Target, a YkgJ family cysteine cluster protein from a Nitrospirota bacterium: MMILDSQRDAEVDERETLSAEQIALEIKRVFEEISPLIESFTSLVCPTCMNVCCRHKHSLYDEEDRLFLNALGVGAENNLNLDPEGPCEFLKETGCVRPRWLRPFRCTWYFCEGLLKYMPEASGKRYREMVKKLNDLIELRKKLLSIKKAPL

Starting nanobody: QVQLQESGGGLVQAGGSLRLSCAASGTSFTILAMGWYRQAPGKEREFVATIFNGGDTDYADSVKGRFTISRDNAKNTVYLQMNSLKPEDTAVYYCAVFVYVYGDGGGLYRYWGQGTQVTVSS

Residues are numbered sequentially along each chain, not by an antibody scheme. The site is largely helical. The nanobody's CDR2 meets target Y127, V131 and the positively charged R128 and K132, while CDR1 also reaches V131. CDR3 covers a mostly hydrophobic surface that includes target W109, Y110, L116, L134 and I138, with polar N135 alongside. All structures and binding changes here are computed, not measured.

## Design 1: Y102->H

Q: What does Y102->H in CDR3 do to the starting nanobody?

A: It is predicted to impair binding and is dropped. The tyrosine rests against target E113 and L116. The smaller histidine may cover them less well, but the variant cannot be placed reliably.

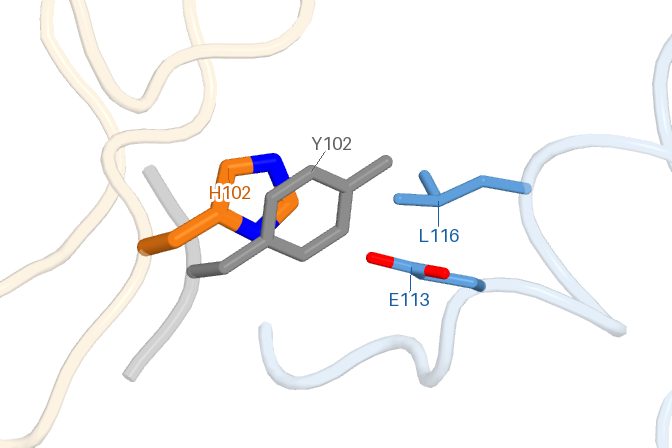
Y102->H beside target E113 and L116, with the old side chain gray, the new one orange and target residues blue. Each close-up shows one of several predicted models, with close polar atoms joined by dashes; the description keeps to bonds found in a majority of the models.

## Design 2: T30->I

Q: How does T30->I in CDR1 fare?

A: Predicted binding is stronger, making this the best design so far. Threonine only grazes target L116, whereas isoleucine packs against it. A nonpolar side chain probably suits this leucine neighbor better.

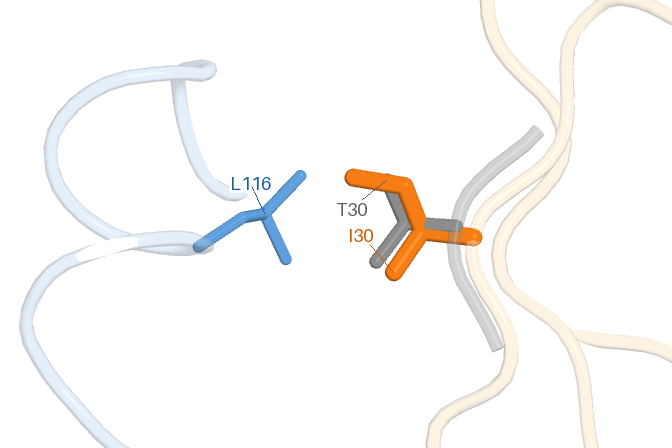
T30->I beside target L116.

## Design 3: G107->M

Q: With I30 in place, what follows from G107->M in CDR3?

A: A large predicted loss, so glycine stays. It lies at the edge of target W109, and the methionine variant has no dependable pose. The loop may need glycine's small size or backbone freedom.

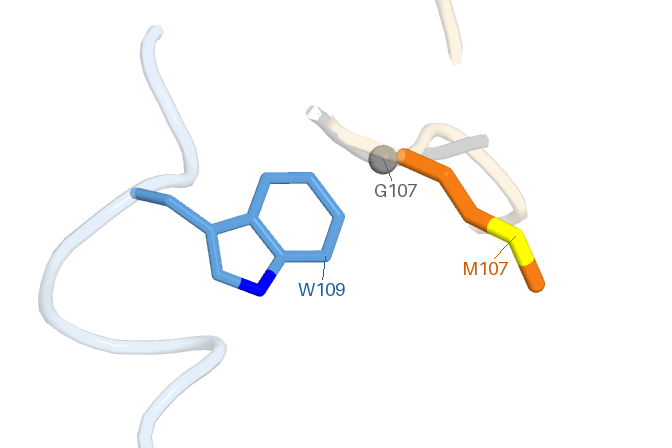
G107->M beside target W109.

## Design 4: F52->Y

Q: What is the effect of adding a hydroxyl in CDR2 with F52->Y?

A: The mutation is expected to enhance affinity and is kept. Both rings lie against target Y127, R128, V131 and K132, while binder Y100 loses its packing on target F111. These contacts do not explain the gain.

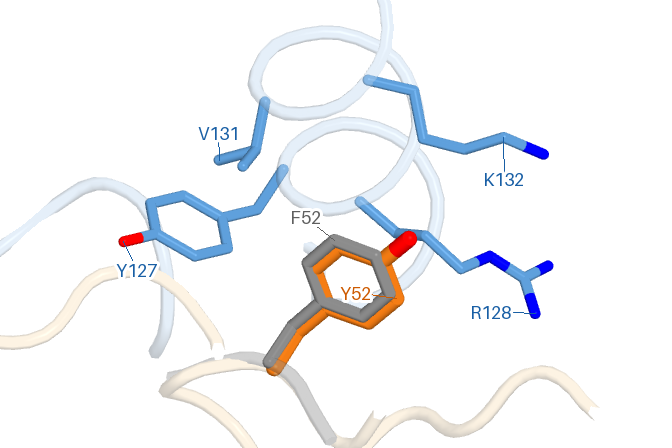
F52->Y among target Y127, R128, V131 and K132.

## Design 5: F98->Y and G106->D

Q: How do F98->Y and G106->D, both in CDR3, act together?

A: Predicted binding is much weaker, and neither is kept. Binder F98 packs against target V131, L134, N135 and I138, but tyrosine retains only N135, to which it hydrogen-bonds. Binder G106 skims target W109, while its replacement forms a salt bridge with target R106. Binder L32 also trades packing on target V131 for a backbone hydrogen bond to Y127. The new polar contacts apparently do not repay the lost hydrophobic packing, though this design cannot separate the mutations.

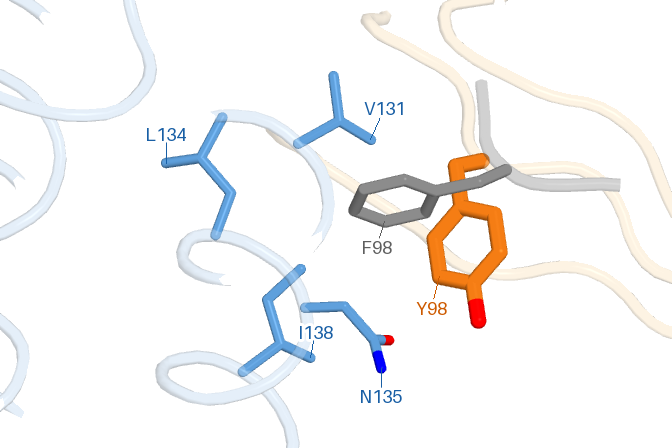
F98->Y among target V131, L134, N135 and I138.

## Design 6: F98->Y

Q: What does F98->Y do on its own?

A: It is predicted to impair binding severely, so phenylalanine stays. No reliable pose emerges, but the hydroxyl alone is enough for a large loss. It probably fits poorly among target V131, L134 and I138, where burying a polar group would be costly.

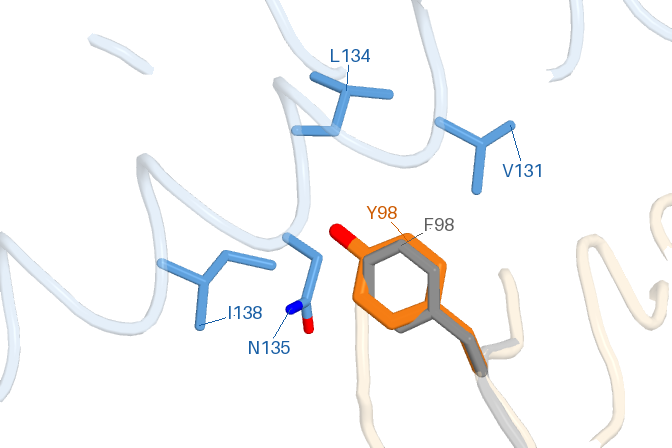
F98->Y, laid onto the earlier design's pose, with target V131, L134, N135 and I138.

## Design 7: N53->D

Q: What happens when N53->D adds a negative charge to CDR2?

A: Affinity is expected to fall sharply, and the mutation is discarded. Asparagine contacts target P120 and Y127, while aspartate keeps only Y127. With no salt bridge gained, the cost of stripping water from the charge may go unpaid.

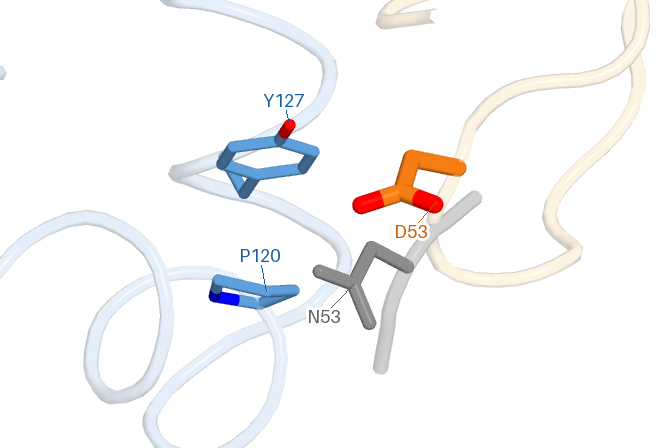
N53->D beside target P120 and Y127.

## Design 8: Y52->E

Q: How does Y52->E in CDR2 compare with the best design so far?

A: It brings a large predicted loss and is set aside. Tyrosine spans target Y127, R128, V131 and K132, and the glutamate variant cannot be positioned with confidence. Despite its positive charges, this patch seems to favor a broad ring over an acid.

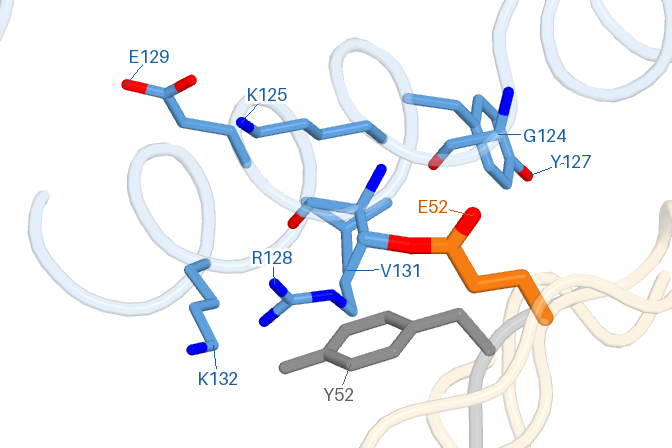
Y52->E with target G124, K125, Y127, R128, E129, V131 and K132.

## Design 9: I30->V

Q: What comes of shortening a CDR1 side chain with I30->V?

A: Predicted binding is essentially unchanged, and isoleucine stays. Valine only brushes target L116, and binder T57 loses its backbone hydrogen bond to target R128. Since threonine also had little contact with L116, nonpolar character may matter more here than reach.

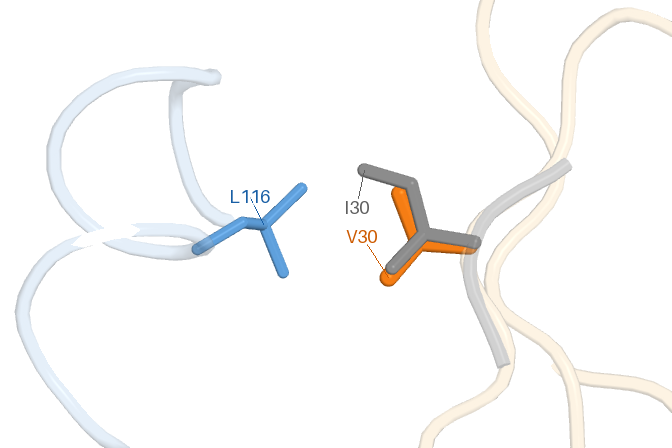
I30->V beside target L116.

## Design 10: F98->L

Q: How does the interface respond to F98->L in CDR3?

A: Predicted binding is weaker, so F98 remains. Leucine makes only glancing contact with target V131, N135 and I138, and the nanobody shifts. Binder I30 leaves target L116, and binder T57 and D58 lose their hydrogen bond and salt bridge to target R128. Hydrophobicity alone seems insufficient without the ring's size and shape.

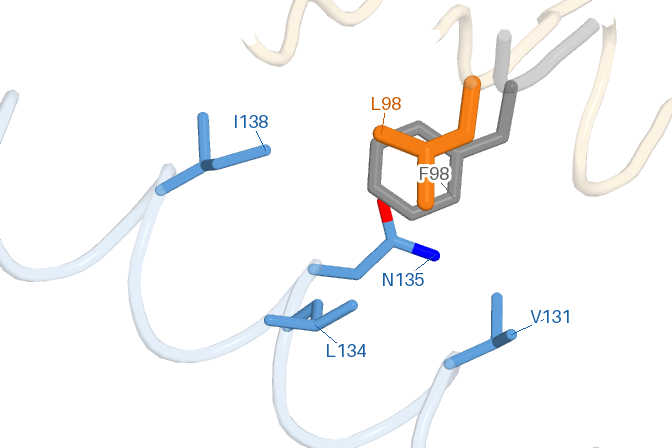
F98->L among target V131, L134, N135 and I138.

## Design 11: G106->A and L108->F

Q: What results from pairing G106->A with L108->F in CDR3?

A: The pair is expected to reduce affinity greatly and is dropped. Beforehand, binder L108 nestles against target W109, L134 and I138, with binder G106 just reaching W109. The variant has no trustworthy pose. Crowding is plausible, but either mutation could be responsible.

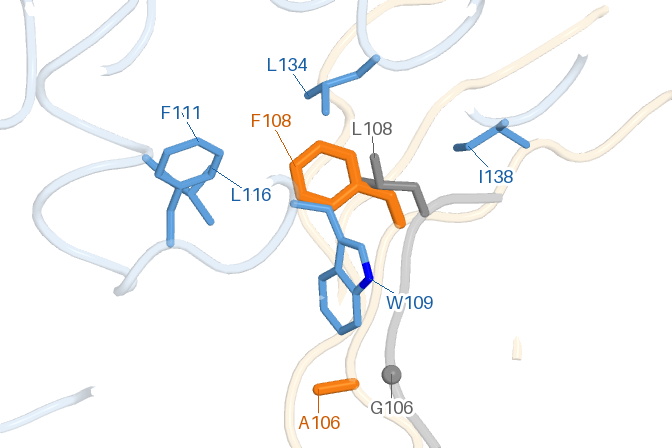
L108->F and G106->A with target W109, F111, L116, L134 and I138.

## Design 12: Y100->L

Q: What does replacing a CDR3 ring through Y100->L do?

A: It is predicted to improve binding and joins I30 and Y52 in the best design so far. Tyrosine packs against target W109, Y110 and L116 and hydrogen-bonds to the F111 backbone, while leucine keeps only W109. However, binder Y102 takes over the Y110 packing and the F111 bond, and binder L32 gains a backbone hydrogen bond to target Y127. The smaller residue may let its neighbors settle better.

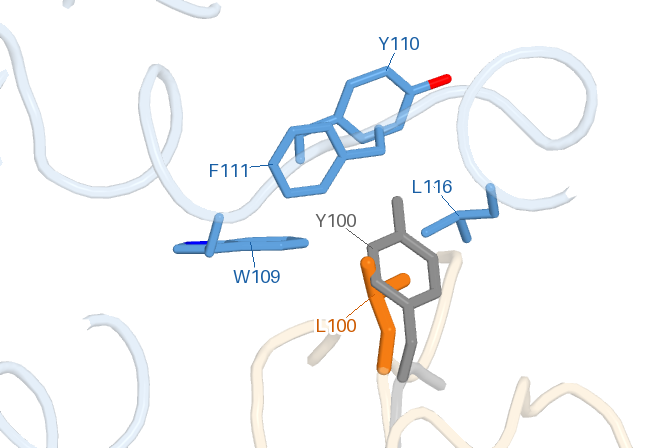
Y100->L with target W109, Y110, F111 and L116.

## Design 13: Y52->M

Q: How does the flexible side chain introduced by Y52->M fare in CDR2?

A: Predicted binding is far weaker, and the mutation is rejected. The pose changes, taking position 52 from the patch around target Y127 to target R106 and W109. Binder L32 loses target Y127 and V131, and binder D56 loses target G124. A ring here may help fix the nanobody's orientation.

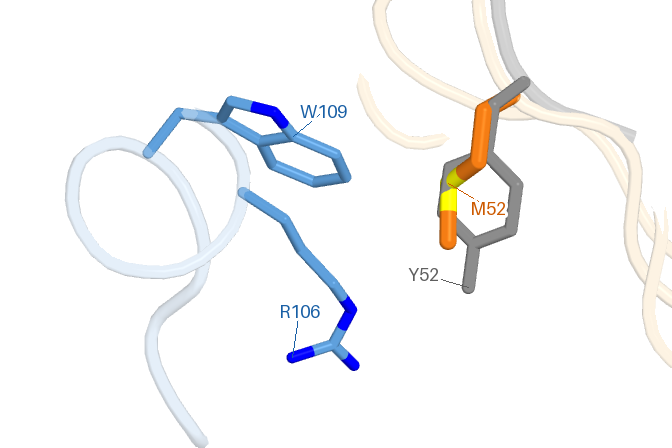
Y52->M, with the old binder laid onto the new pose, beside target R106 and W109.

## Design 14: Y52->W and R110->Q

Q: What is the combined effect of Y52->W in CDR2 and R110->Q in CDR3?

A: A predicted gain, and both carry forward. Tryptophan keeps the packing on target Y127, R128, V131 and K132. Glutamine preserves arginine's hydrogen bond to target N135 and adds another to E139. Binder L32 gains target L116, although binder D56 leaves target G124 and binder T57 and D58 release target R128. The broader ring or the added hydrogen bond could help, but neither mutation is tested alone.

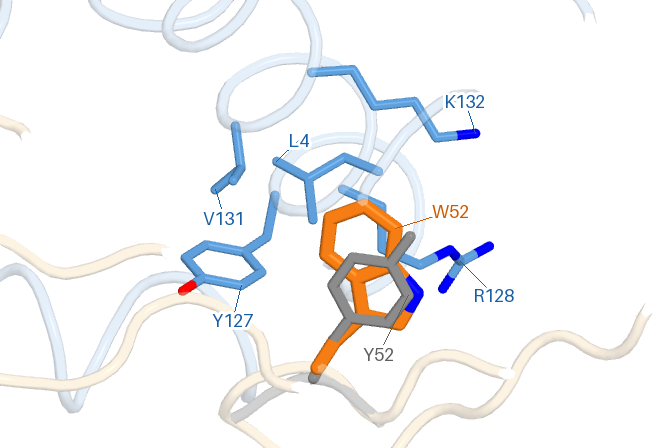
Y52->W, with the old binder laid onto the new pose, among target L4, Y127, R128, V131 and K132.

## Design 15: Y102->F

Q: What happens when Y102->F removes a hydroxyl from CDR3?

A: This is expected to reduce affinity, so tyrosine stays. Phenylalanine still lies against target Y110 and E113 and adds L116, but cannot hydrogen-bond to the F111 backbone, a likely cause of the loss. Binder L32 also parts from target L116, and binder W52 from target Y127.

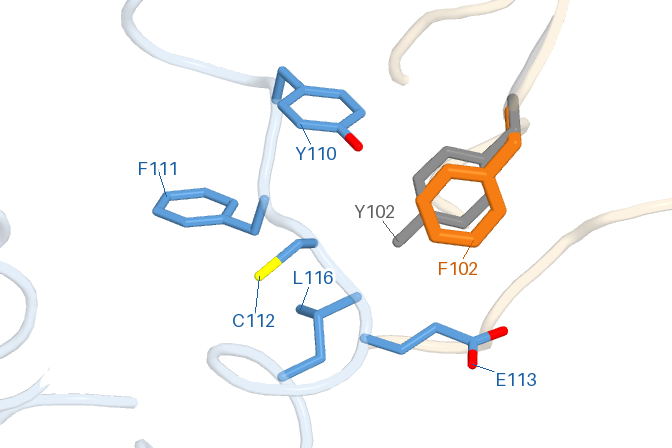
Y102->F with target Y110, F111, C112, E113 and L116.

## Design 16: G107->R

Q: How does G107->R in CDR3 compare with the best design so far?

A: Predicted binding is much weaker, and glycine is retained. Arginine, like glycine, hardly meets target W109. Binder W112 picks up target M2, but binder L32, W52 and Q110 lose target L116, Y127 and E139, respectively. As with methionine, a long side chain may distort the loop.

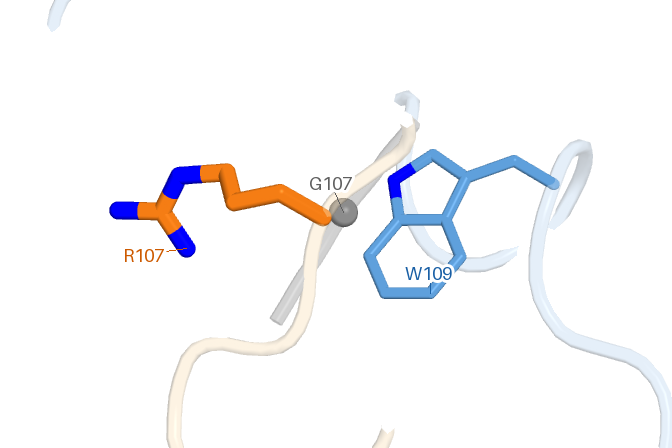
G107->R beside target W109.

## Design 17: G106->W

Q: What does G106->W in CDR3 do?

A: It is predicted to impair binding greatly and is not kept. Tryptophan packs against target W109 and Y110, where glycine scarcely reaches W109. Yet binder L32 loses target L116 and binder W52 loses target Y127, suggesting that the local packing comes at the expense of the wider fit.

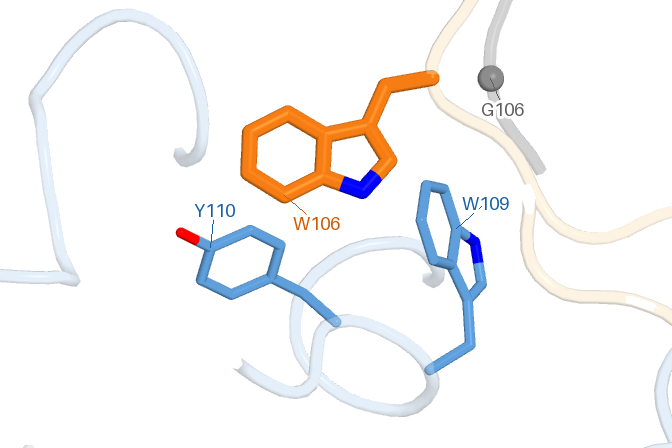
G106->W beside target W109 and Y110.

## What this target wants

The best design overall is design 14: QVQLQESGGGLVQAGGSLRLSCAASGTSFIILAMGWYRQAPGKEREFVATIWNGGDTDYADSVKGRFTISRDNAKNTVYLQMNSLKPEDTAVYYCAVFVLVYGDGGGLYQYWGQGTQVTVSS

It carries T30->I, F52->W, Y100->L and R110->Q. Its predicted binding is far stronger than the starting nanobody's, and its interface is modelled with confidence.

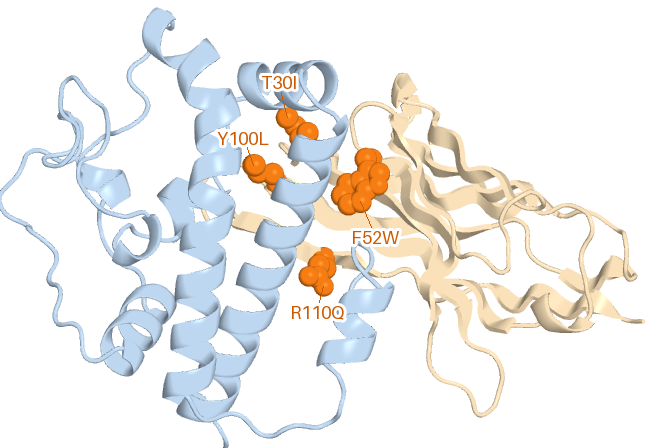
The final complex, with the target pale blue, the binder pale orange and side chains that differ from the start as orange spheres.

The predictions favor an aromatic ring at binder position 52, lying across target Y127, R128, V131 and K132. Tyrosine outperforms phenylalanine there, and tryptophan does well together with binder Q110, which hydrogen-bonds to target N135 and E139. At binder position 98 they favor phenylalanine, against target V131, L134, N135 and I138.

Around these anchors, they favor a nonpolar binder residue at 30 near target L116, leucine at 100 against target W109, and tyrosine at 102 to bond with the target F111 backbone. The best design also keeps binder L32 and L108 on hydrophobic surface, neutral N53 beside target Y127, and D56 paired with target R128. Binder Y37, A96 and W112 meet the target's N-terminal M2 and I3.

The predictions argue against removing the ring at binder position 52 or 98, adding a hydroxyl at 98, removing the hydroxyl at 102, placing an acid at 53, or replacing the glycines at 106 and 107 with bulky residues.